# Minibinder design review: a Sagittula DUF309 protein

The target is a DUF309 domain-containing protein from Sagittula.

Target sequence: MSFVPYVPGRTPRPPDGAYDALKEVSVPLQACGAWHAGLRFYRDGAFWEAHEVWEAVWMAAPEKSAEKLMVQGVIQLANARLKRRMGRDAAADRLEEIAADLMREAWARGGEAVMGVMPSDSSICEL

Starting binder: SEKKRLQRRFLELLEEYLKNGPDEEVDKEARKVAKKLKKAFPDDDFFSYLYLYFAGGDDPDYLQNYADSPSFVKLVVKKFKKMLK

Folding the sequences together gives this model.
């Protein structure tokens, strides 16, 4: 099956709503389809797609929760990696710093595993 | 109130984007309003996220997230309409 991750300015833009079927959000948020679809996209290097489905999770997450901070953090990691693919290293560096701060606060608030993400998770935390 | 004025202005800009597609002047104004909203709601996760999404930490090349996700913009519009009821 052929799949080309979207990189703005470099690959074709997906049709609007292409990933809406993957945006299943339910509690507990860590178990919902949109969360796991985003993890799969991220690990496959489909960073725009990961952020796209994760925004639905972020909108559903309780205000001030460790979960909302973690989801925002991984969204910004995906955006940072996307910016690197676009050749925008200064933006990528800034987004990595923002992501690290969000994730650190999420762990301070919710413990060492928030949304199943731990500081040792090299598939997400390493840039 | 100034908070509601900013929210209504931002909603107008996002609706213009959804109707007409990407536009550089709309993007510039949305970035300014998102920054003002973050200042007006400094402890609110939603407005902190919007600032990063639209203003990109003041990076002038950061516009792609706004322009590249009509689906997210639709969600933001729905949330603003609920806030302004």
């Amino acid at each position: 099956m052929s799949f080309v991750p979207y990189v703005p300015g470099r690959t074709p833009r997906p049709p609007d709503g292409a990933y809406d079927a993957l945006k299943e959000v339910s509690v507990p948020l860590q178990a919902c389809g949109a969360w796991h679809a985003g993890l799969r996209f991220y690990r496959d290097g489909a960073f725009w797609e990961a952020h796209e489905v994760w925004e639905a999770v972020w909108m559903a997450a309780p205000e001030k929760s460790a979960e909302k901070l973690m989801v925002q953090g991984v969204i910004q990691l995906a955006n940072a990696r996307l910016k690197r693919r676009m050749g925008r290293d200064a933006a990528a560096d800034r987004l990595e710093e923002i992501a690290a701060d969000l994730m650190r606060e999420a762990w301070a608030r919710g413990g060492e595993a928030v949304m199943g993400v731990m500081p040792s998770d090299s598939s997400i935390c390493e840039l | 109130s100034e908070k509601k004025r900013l929210q209504r202005r931002f909603l107008e800009l996002l609706e213009e984007y959804l109707k007409n597609g990407p536009d550089e002047e709309v993007d510039k104004e949305a970035r300014k309003v998102a920054k003002k909203l973050k200042k007006a709601f400094p402890d609110d996760d939603f407005f902190s996220y919007l600032y990063l999404y639209f203003a990109g930490g003041d990076d002038p090349d950061y516009l792609q997230n706004y322009a590249d996700s009509p689906s997210f913009v639709k969600l933001v519009v729905k949330k603003f309409k609920k806030m302004l009821k």

All structures and binding changes here are computational predictions, not experimental observations.

## Helix 3, helix 4 and their neighbouring loops

With Asp45Asn+Phe46Leu, the binder is predicted to perform about like the starting template, which stays in place. Asn45 sheds a repulsion from the target's Glu63 but also a hydrogen bond to its Lys64 backbone. Leu46 covers target Trp58 but no longer Met59. These gains and losses may cancel.

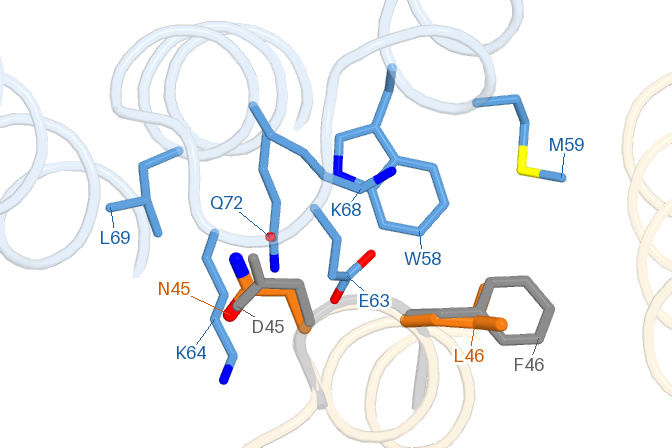
Asp45Asn+Phe46Leu near target Trp58, Met59, Glu63 and Lys64, with old side chains gray, new ones orange and target residues blue. Each close-up shows one of several predicted models, with close polar atoms joined by dashes; only those that persist from model to model count as bonds in the text.

Predicted binding strength for Phe46Lys+Gln64Arg is far lower than for the template. No reliable bound structure emerges. Phe46 rests against target Trp58 and Met59, a greasy surface that probably suits lysine poorly, while Arg64 adds positive charge near target Lys83 and Arg88. Either could be responsible.

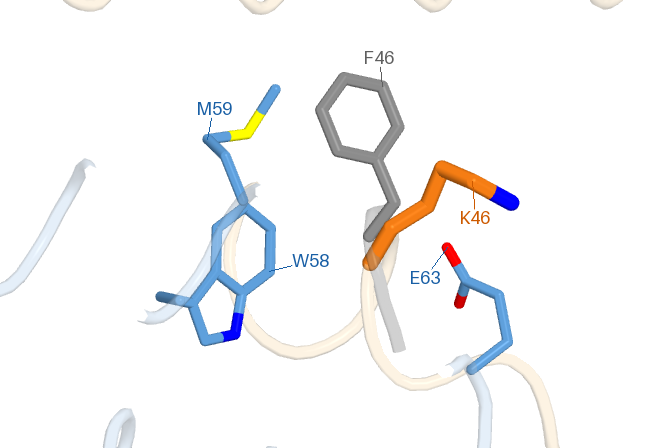
Phe46Lys beside target Trp58, Met59 and Glu63.

Introducing Leu52Ile+Gln64Trp+Asp68Gln increases predicted affinity, and this design becomes the template. Ile52 keeps leucine's contact with target Ile98, and Trp64 finds no stable partner. Gln68 gives up aspartate's salt bridge to target Arg13 and hydrogen bond to Tyr6, but bonds to His51. The binder also shifts, pairing its Asp59 with target Lys83, so no single substitution can take the credit.

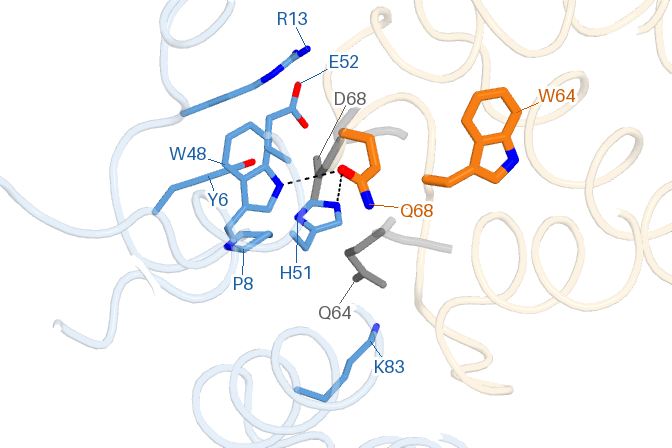
Asp68Gln and Gln64Trp with target Tyr6, Arg13, Trp48, His51 and Lys83.

The modelled consequence of Gly57Asn+Asp59Ala is weakened binding. Asn57 reaches target Leu95, which glycine only grazes, but Ala59 cannot keep aspartate's salt bridges to target Lys83 and Arg88. The lost charge pairing plausibly outweighs the new contact.

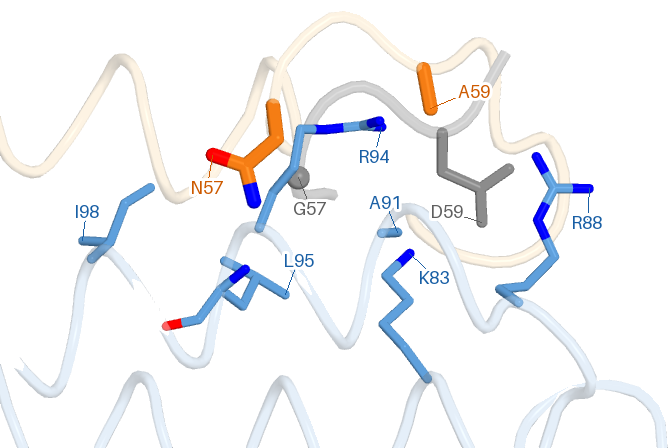
Gly57Asn+Asp59Ala near target Lys83, Arg88, Arg94 and Leu95.

The Phe46Tyr+Leu75Ile design is predicted to underperform the template by a wide margin, and its placement is uncertain. In the template, Phe46 meets target Trp58 and Leu75 meets Met59. An added hydroxyl or a differently branched side chain may disturb this hydrophobic fit, but the two effects cannot be separated.

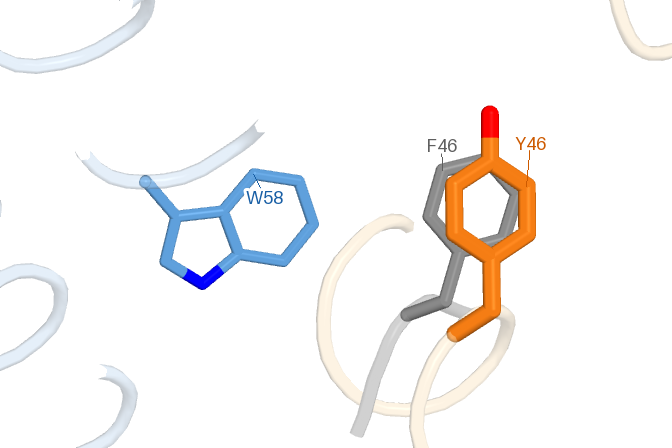
Phe46Tyr beside target Trp58.

Computed binding strength for Asp44Ser is higher than for the template, which it replaces. Asp44 has no lasting target contact, and Ser44 only brushes target Glu63 and Lys64. Its neighbours gain, however: binder Asp43 forms a backbone hydrogen bond with Lys64, and Asp45 one with Glu63. Removing one of three consecutive negative charges probably lets this loop settle beside the acidic Glu63.

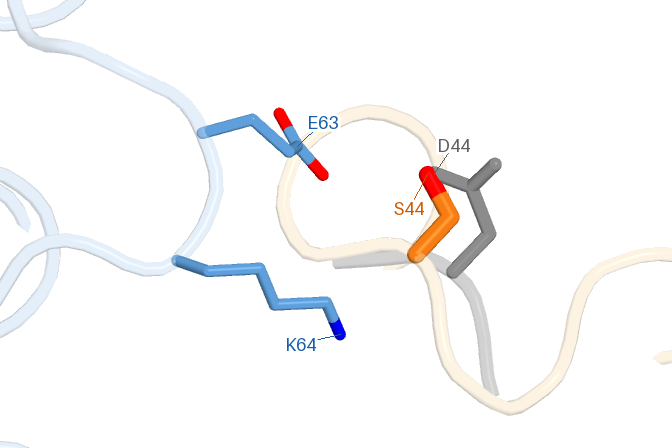
Asp44Ser next to target Glu63 and Lys64.

Introducing Pro60Met+Phe72Leu sharply decreases predicted affinity and leaves no dependable model of the complex. Binder Phe72 spans target Glu55, Trp58 and Met59, and leucine offers less surface. Pro60 hardly reaches target Arg88, but its ring may hold the loop in shape.

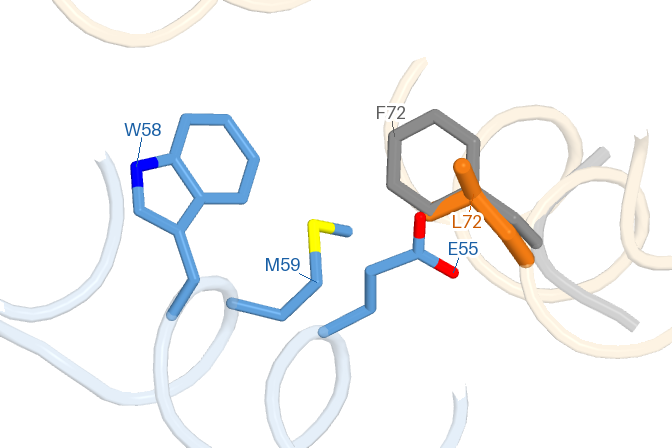
Phe72Leu with target Glu55, Trp58 and Met59.

The expected consequence of Asp45Glu+Pro60Ser is much weaker binding. Glu45 gains a salt bridge to target Arg109, but remains near Glu63 and loses the backbone hydrogen bond to it. Ser60 has no steady partner, and neighbouring Asp59 loses its salt bridge to target Lys83. A loop loosened by removing proline is one possible cause.

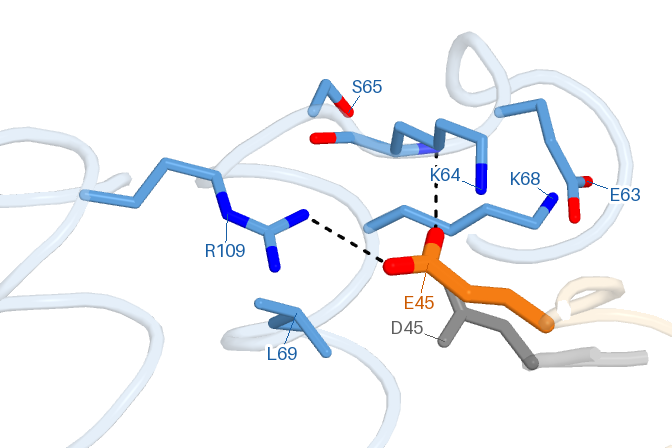
Asp45Glu among target Glu63, Lys64, Lys68 and Arg109.

With Trp64Gln+Gln68Ile, the binder is predicted to outperform the template by a large margin and becomes the new template. The restored Gln64 hydrogen bonds to target Lys83, where tryptophan holds nothing. Ile68 loses glutamine's bonds to target Trp48, His51 and Arg13, and only skims Arg13. Elsewhere, binder Tyr53 now bonds to His51 and Tyr17 to Arg13, while Ile52 meets target Gln76. The gain may come from this wider rearrangement, and neither substitution is tested alone.

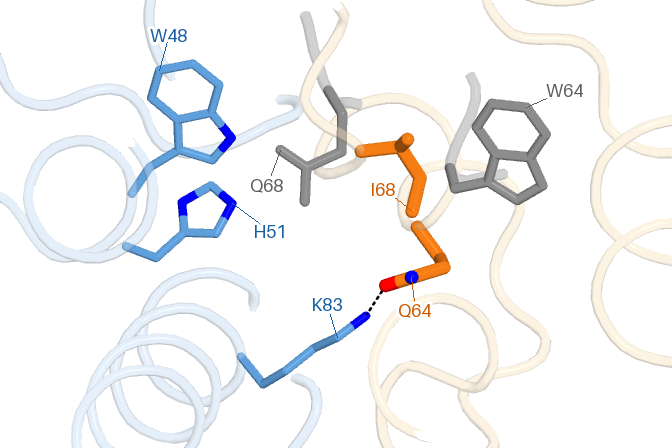
Gln68Ile and Trp64Gln near target Trp48, His51 and Lys83.

## The aromatic contacts and the basic patch

Predicted binding strength for Phe72Gly is far lower than for the template. The ring lies against target Glu55 and Met59, whereas glycine makes only glancing contact with Glu52 and Glu55. The change probably leaves a cavity and may also destabilize the binder's helix 5.

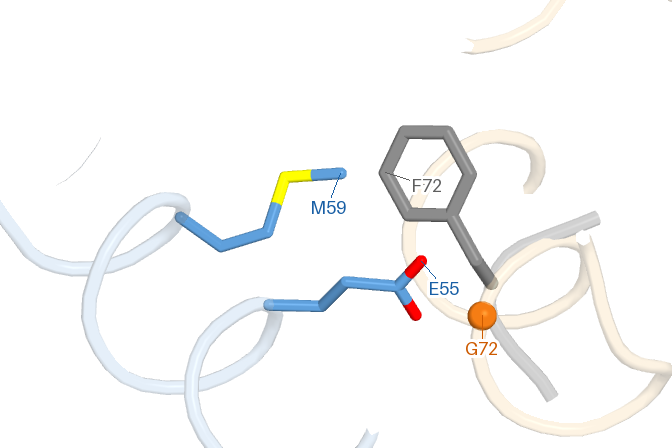
Phe72Gly beside target Glu55 and Met59.

Introducing Asp59Glu decreases predicted affinity. Aspartate forms salt bridges with target Lys83 and Arg88 and sits against Ala91, while glutamate retains just a faint contact with Arg88. Since the charge is the same, the extra methylene seems to put the carboxylate out of position.

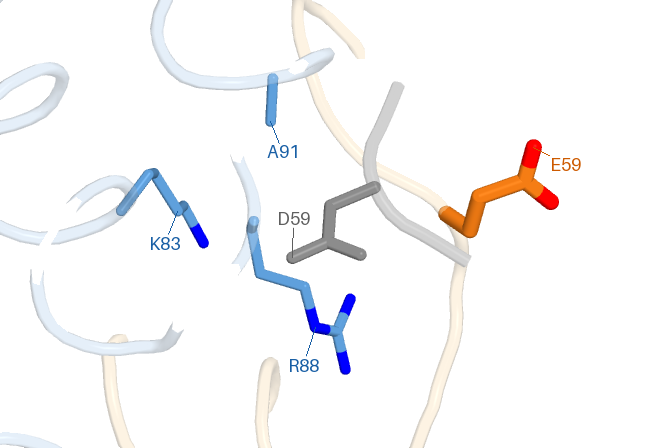
Asp59Glu with target Lys83, Arg88 and Ala91.

The computed consequence of Gly57Asn+Ala67Leu is greatly weakened binding. Both residues add contacts, Asn57 with target Arg94 and Ile98, and Leu67 with target Pro8, Leu82 and Met86. Yet binder Tyr53 loses its bond to His51, Ile52 leaves Gln76, and Asp59 fits less closely against Arg88. The added bulk may push the binder out of a better seat.

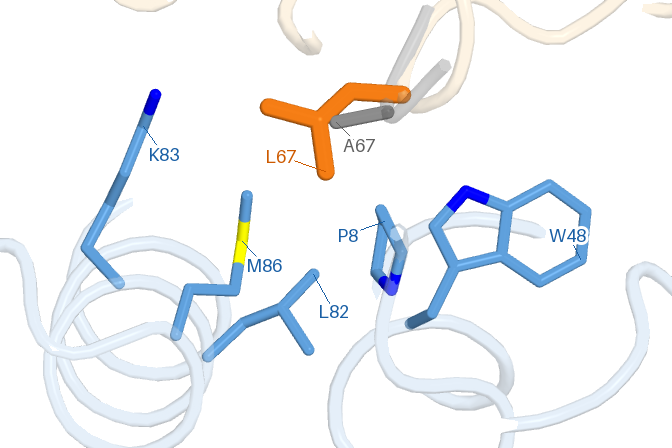
Ala67Leu among target Pro8, Trp48, Leu82 and Met86.

The Tyr49Arg+Pro60Trp design is predicted to fall far short of the template. Arg49 keeps tyrosine's contacts with target Trp58 and Gln72 but loses Ile75, and Trp60 finds no consistent partner. A charged chain probably suits this partly hydrophobic site poorly, although the missing proline could also contribute.

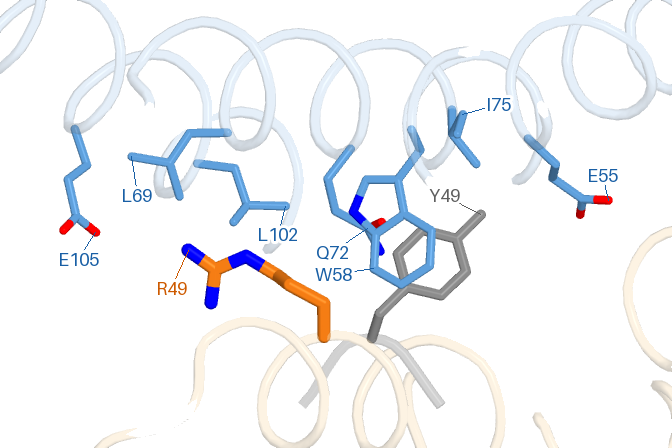
Tyr49Arg near target Glu55, Trp58, Gln72 and Ile75.

Modelled binding strength for Tyr66Phe+Ala67Lys is far below the template's. Both positions keep their backbone hydrogen bonds, to target Tyr6 and Trp48 respectively. Phe66 adds one to Arg13, and Lys67 reaches Leu82. As with Leu67, the bond from binder Tyr53 to target His51 disappears, which suggests crowding at position 67 without clearing Phe66 of blame.

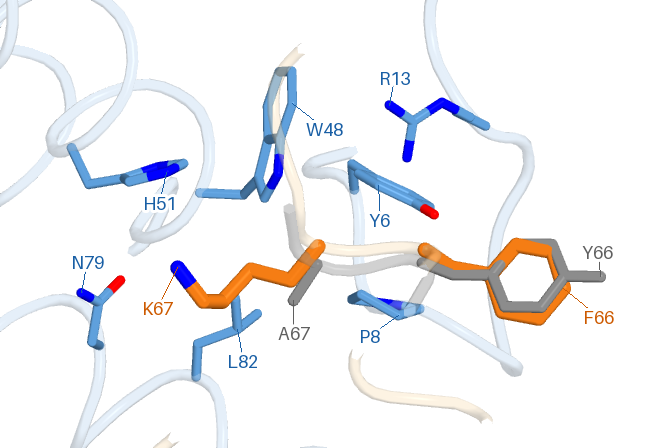
Ala67Lys and Tyr66Phe with target Tyr6, Arg13, Trp48 and Leu82.

Introducing Tyr49Met greatly decreases predicted affinity. Methionine touches the same target residues as tyrosine, Trp58, Gln72 and Ile75, so the local contacts do not explain the loss. Farther away, binder Asp58 and Asp59 loosen against target Arg94, Lys83 and Arg88. The rigid ring may help set the binder's orientation.

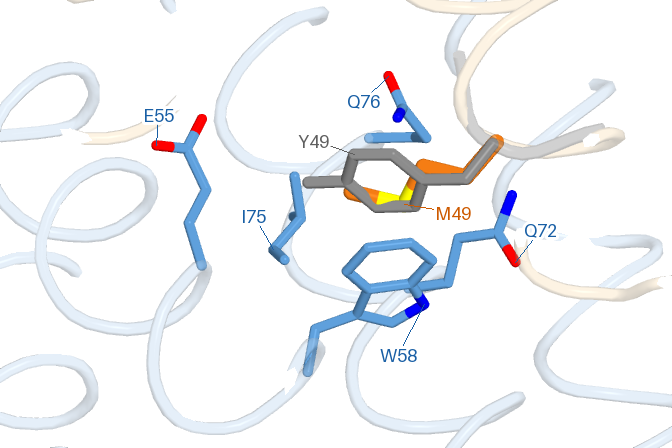
Tyr49Met beside target Trp58, Gln72 and Ile75.

The predicted consequence of Lys74Asp is much weaker binding. Binder Lys74 forms a salt bridge with target Asp16, while Asp74 makes no lasting contact. Reversing the charge removes an attraction and probably introduces repulsion.

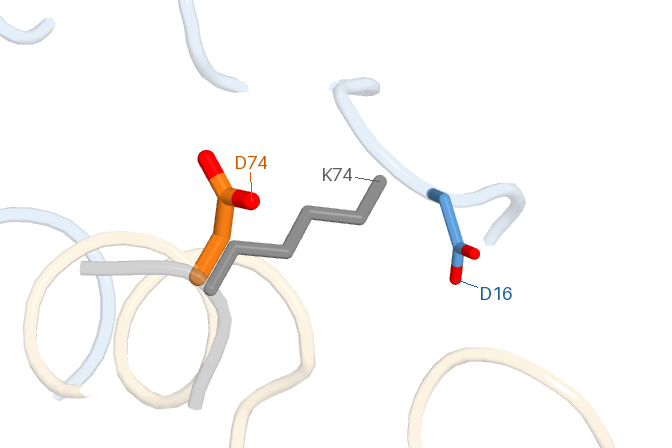
Lys74Asp and target Asp16.

With Gly56Lys+Asp58Ser, the binder is predicted to outperform the template, and both substitutions are kept. Where glycine makes only marginal contact, Lys56 lies against target Ile98 and forms a backbone hydrogen bond with Arg94. Ser58 trades aspartate's salt bridge to Arg94 for another backbone hydrogen bond. Binder Asp59 takes over that salt bridge, leaving target Lys83 and Arg88. The benefit may lie in this reorganization around Arg94, and cannot be assigned to either substitution alone.

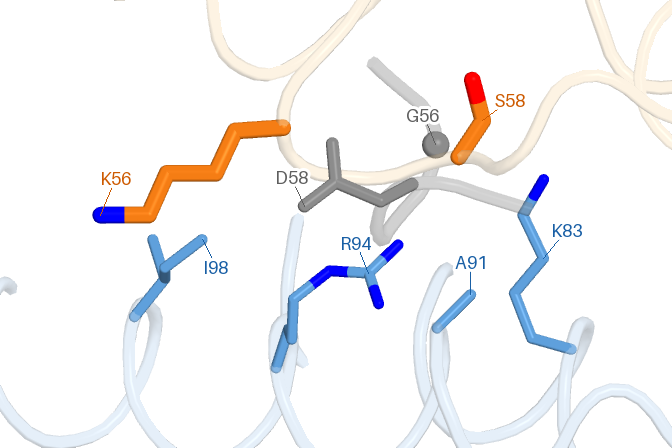
Gly56Lys+Asp58Ser near target Lys83, Ala91, Arg94 and Ile98, with the old binder laid onto the new pose.

## What the target wants

The best design overall carries Asp44Ser+Leu52Ile+Gly56Lys+Asp58Ser+Gln68Ile relative to the starting sequence, with the last of these reached from the original Asp68 and position 64 back at glutamine. Its interface is modelled with confidence, and it is predicted to bind far better than the starting binder.

Final binder: SEKKRLQRRFLELLEEYLKNGPDEEVDKEARKVAKKLKKAFPDSDFFSYLYIYFAKGSDPDYLQNYAISPSFVKLVVKKFKKMLK

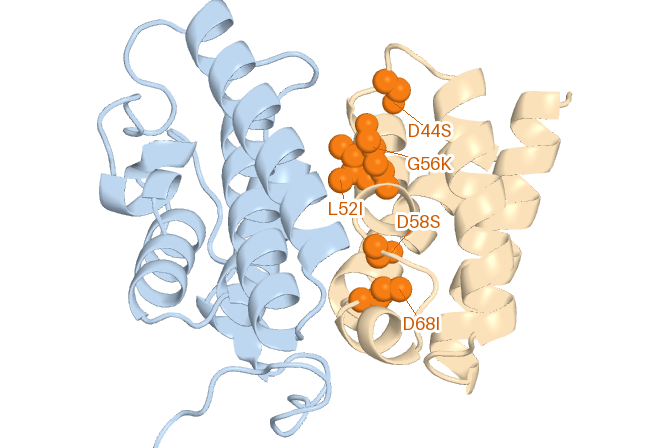
The whole final complex, with the target pale blue, the binder pale orange and side chains that differ from the start as orange spheres.

The predictions favor a hydrophobic centre, with binder Phe46, Tyr49, Phe72 and Leu75 covering the surface around target Trp58, Met59 and Ile75. The case for aromatic rings is clearest at 49 and 72, where single substitutions are very costly. Position 46 tolerates leucine alongside Asn45, while designs with lysine or tyrosine there fare badly. Binder Ile52 and Lys56 extend the packing to target Ile98.

Around this centre, the predictions favor well-placed polar groups: a short acidic side chain at binder position 59 for the target's Lys83, Arg88 and Arg94 patch, a positive charge at 74 toward target Asp16, and neutral serine at 44 near target Glu63. The best design also uses Gln64 to bond to target Lys83 and Tyr53 to bond to His51, with isoleucine at 68 despite its limited direct contact.

They disfavor enlarging binder Gly57 or Ala67 and replacing Pro60, although each of these is tested only in combination. Added contacts at one position are a poor guide here, because they often come with losses elsewhere in the interface.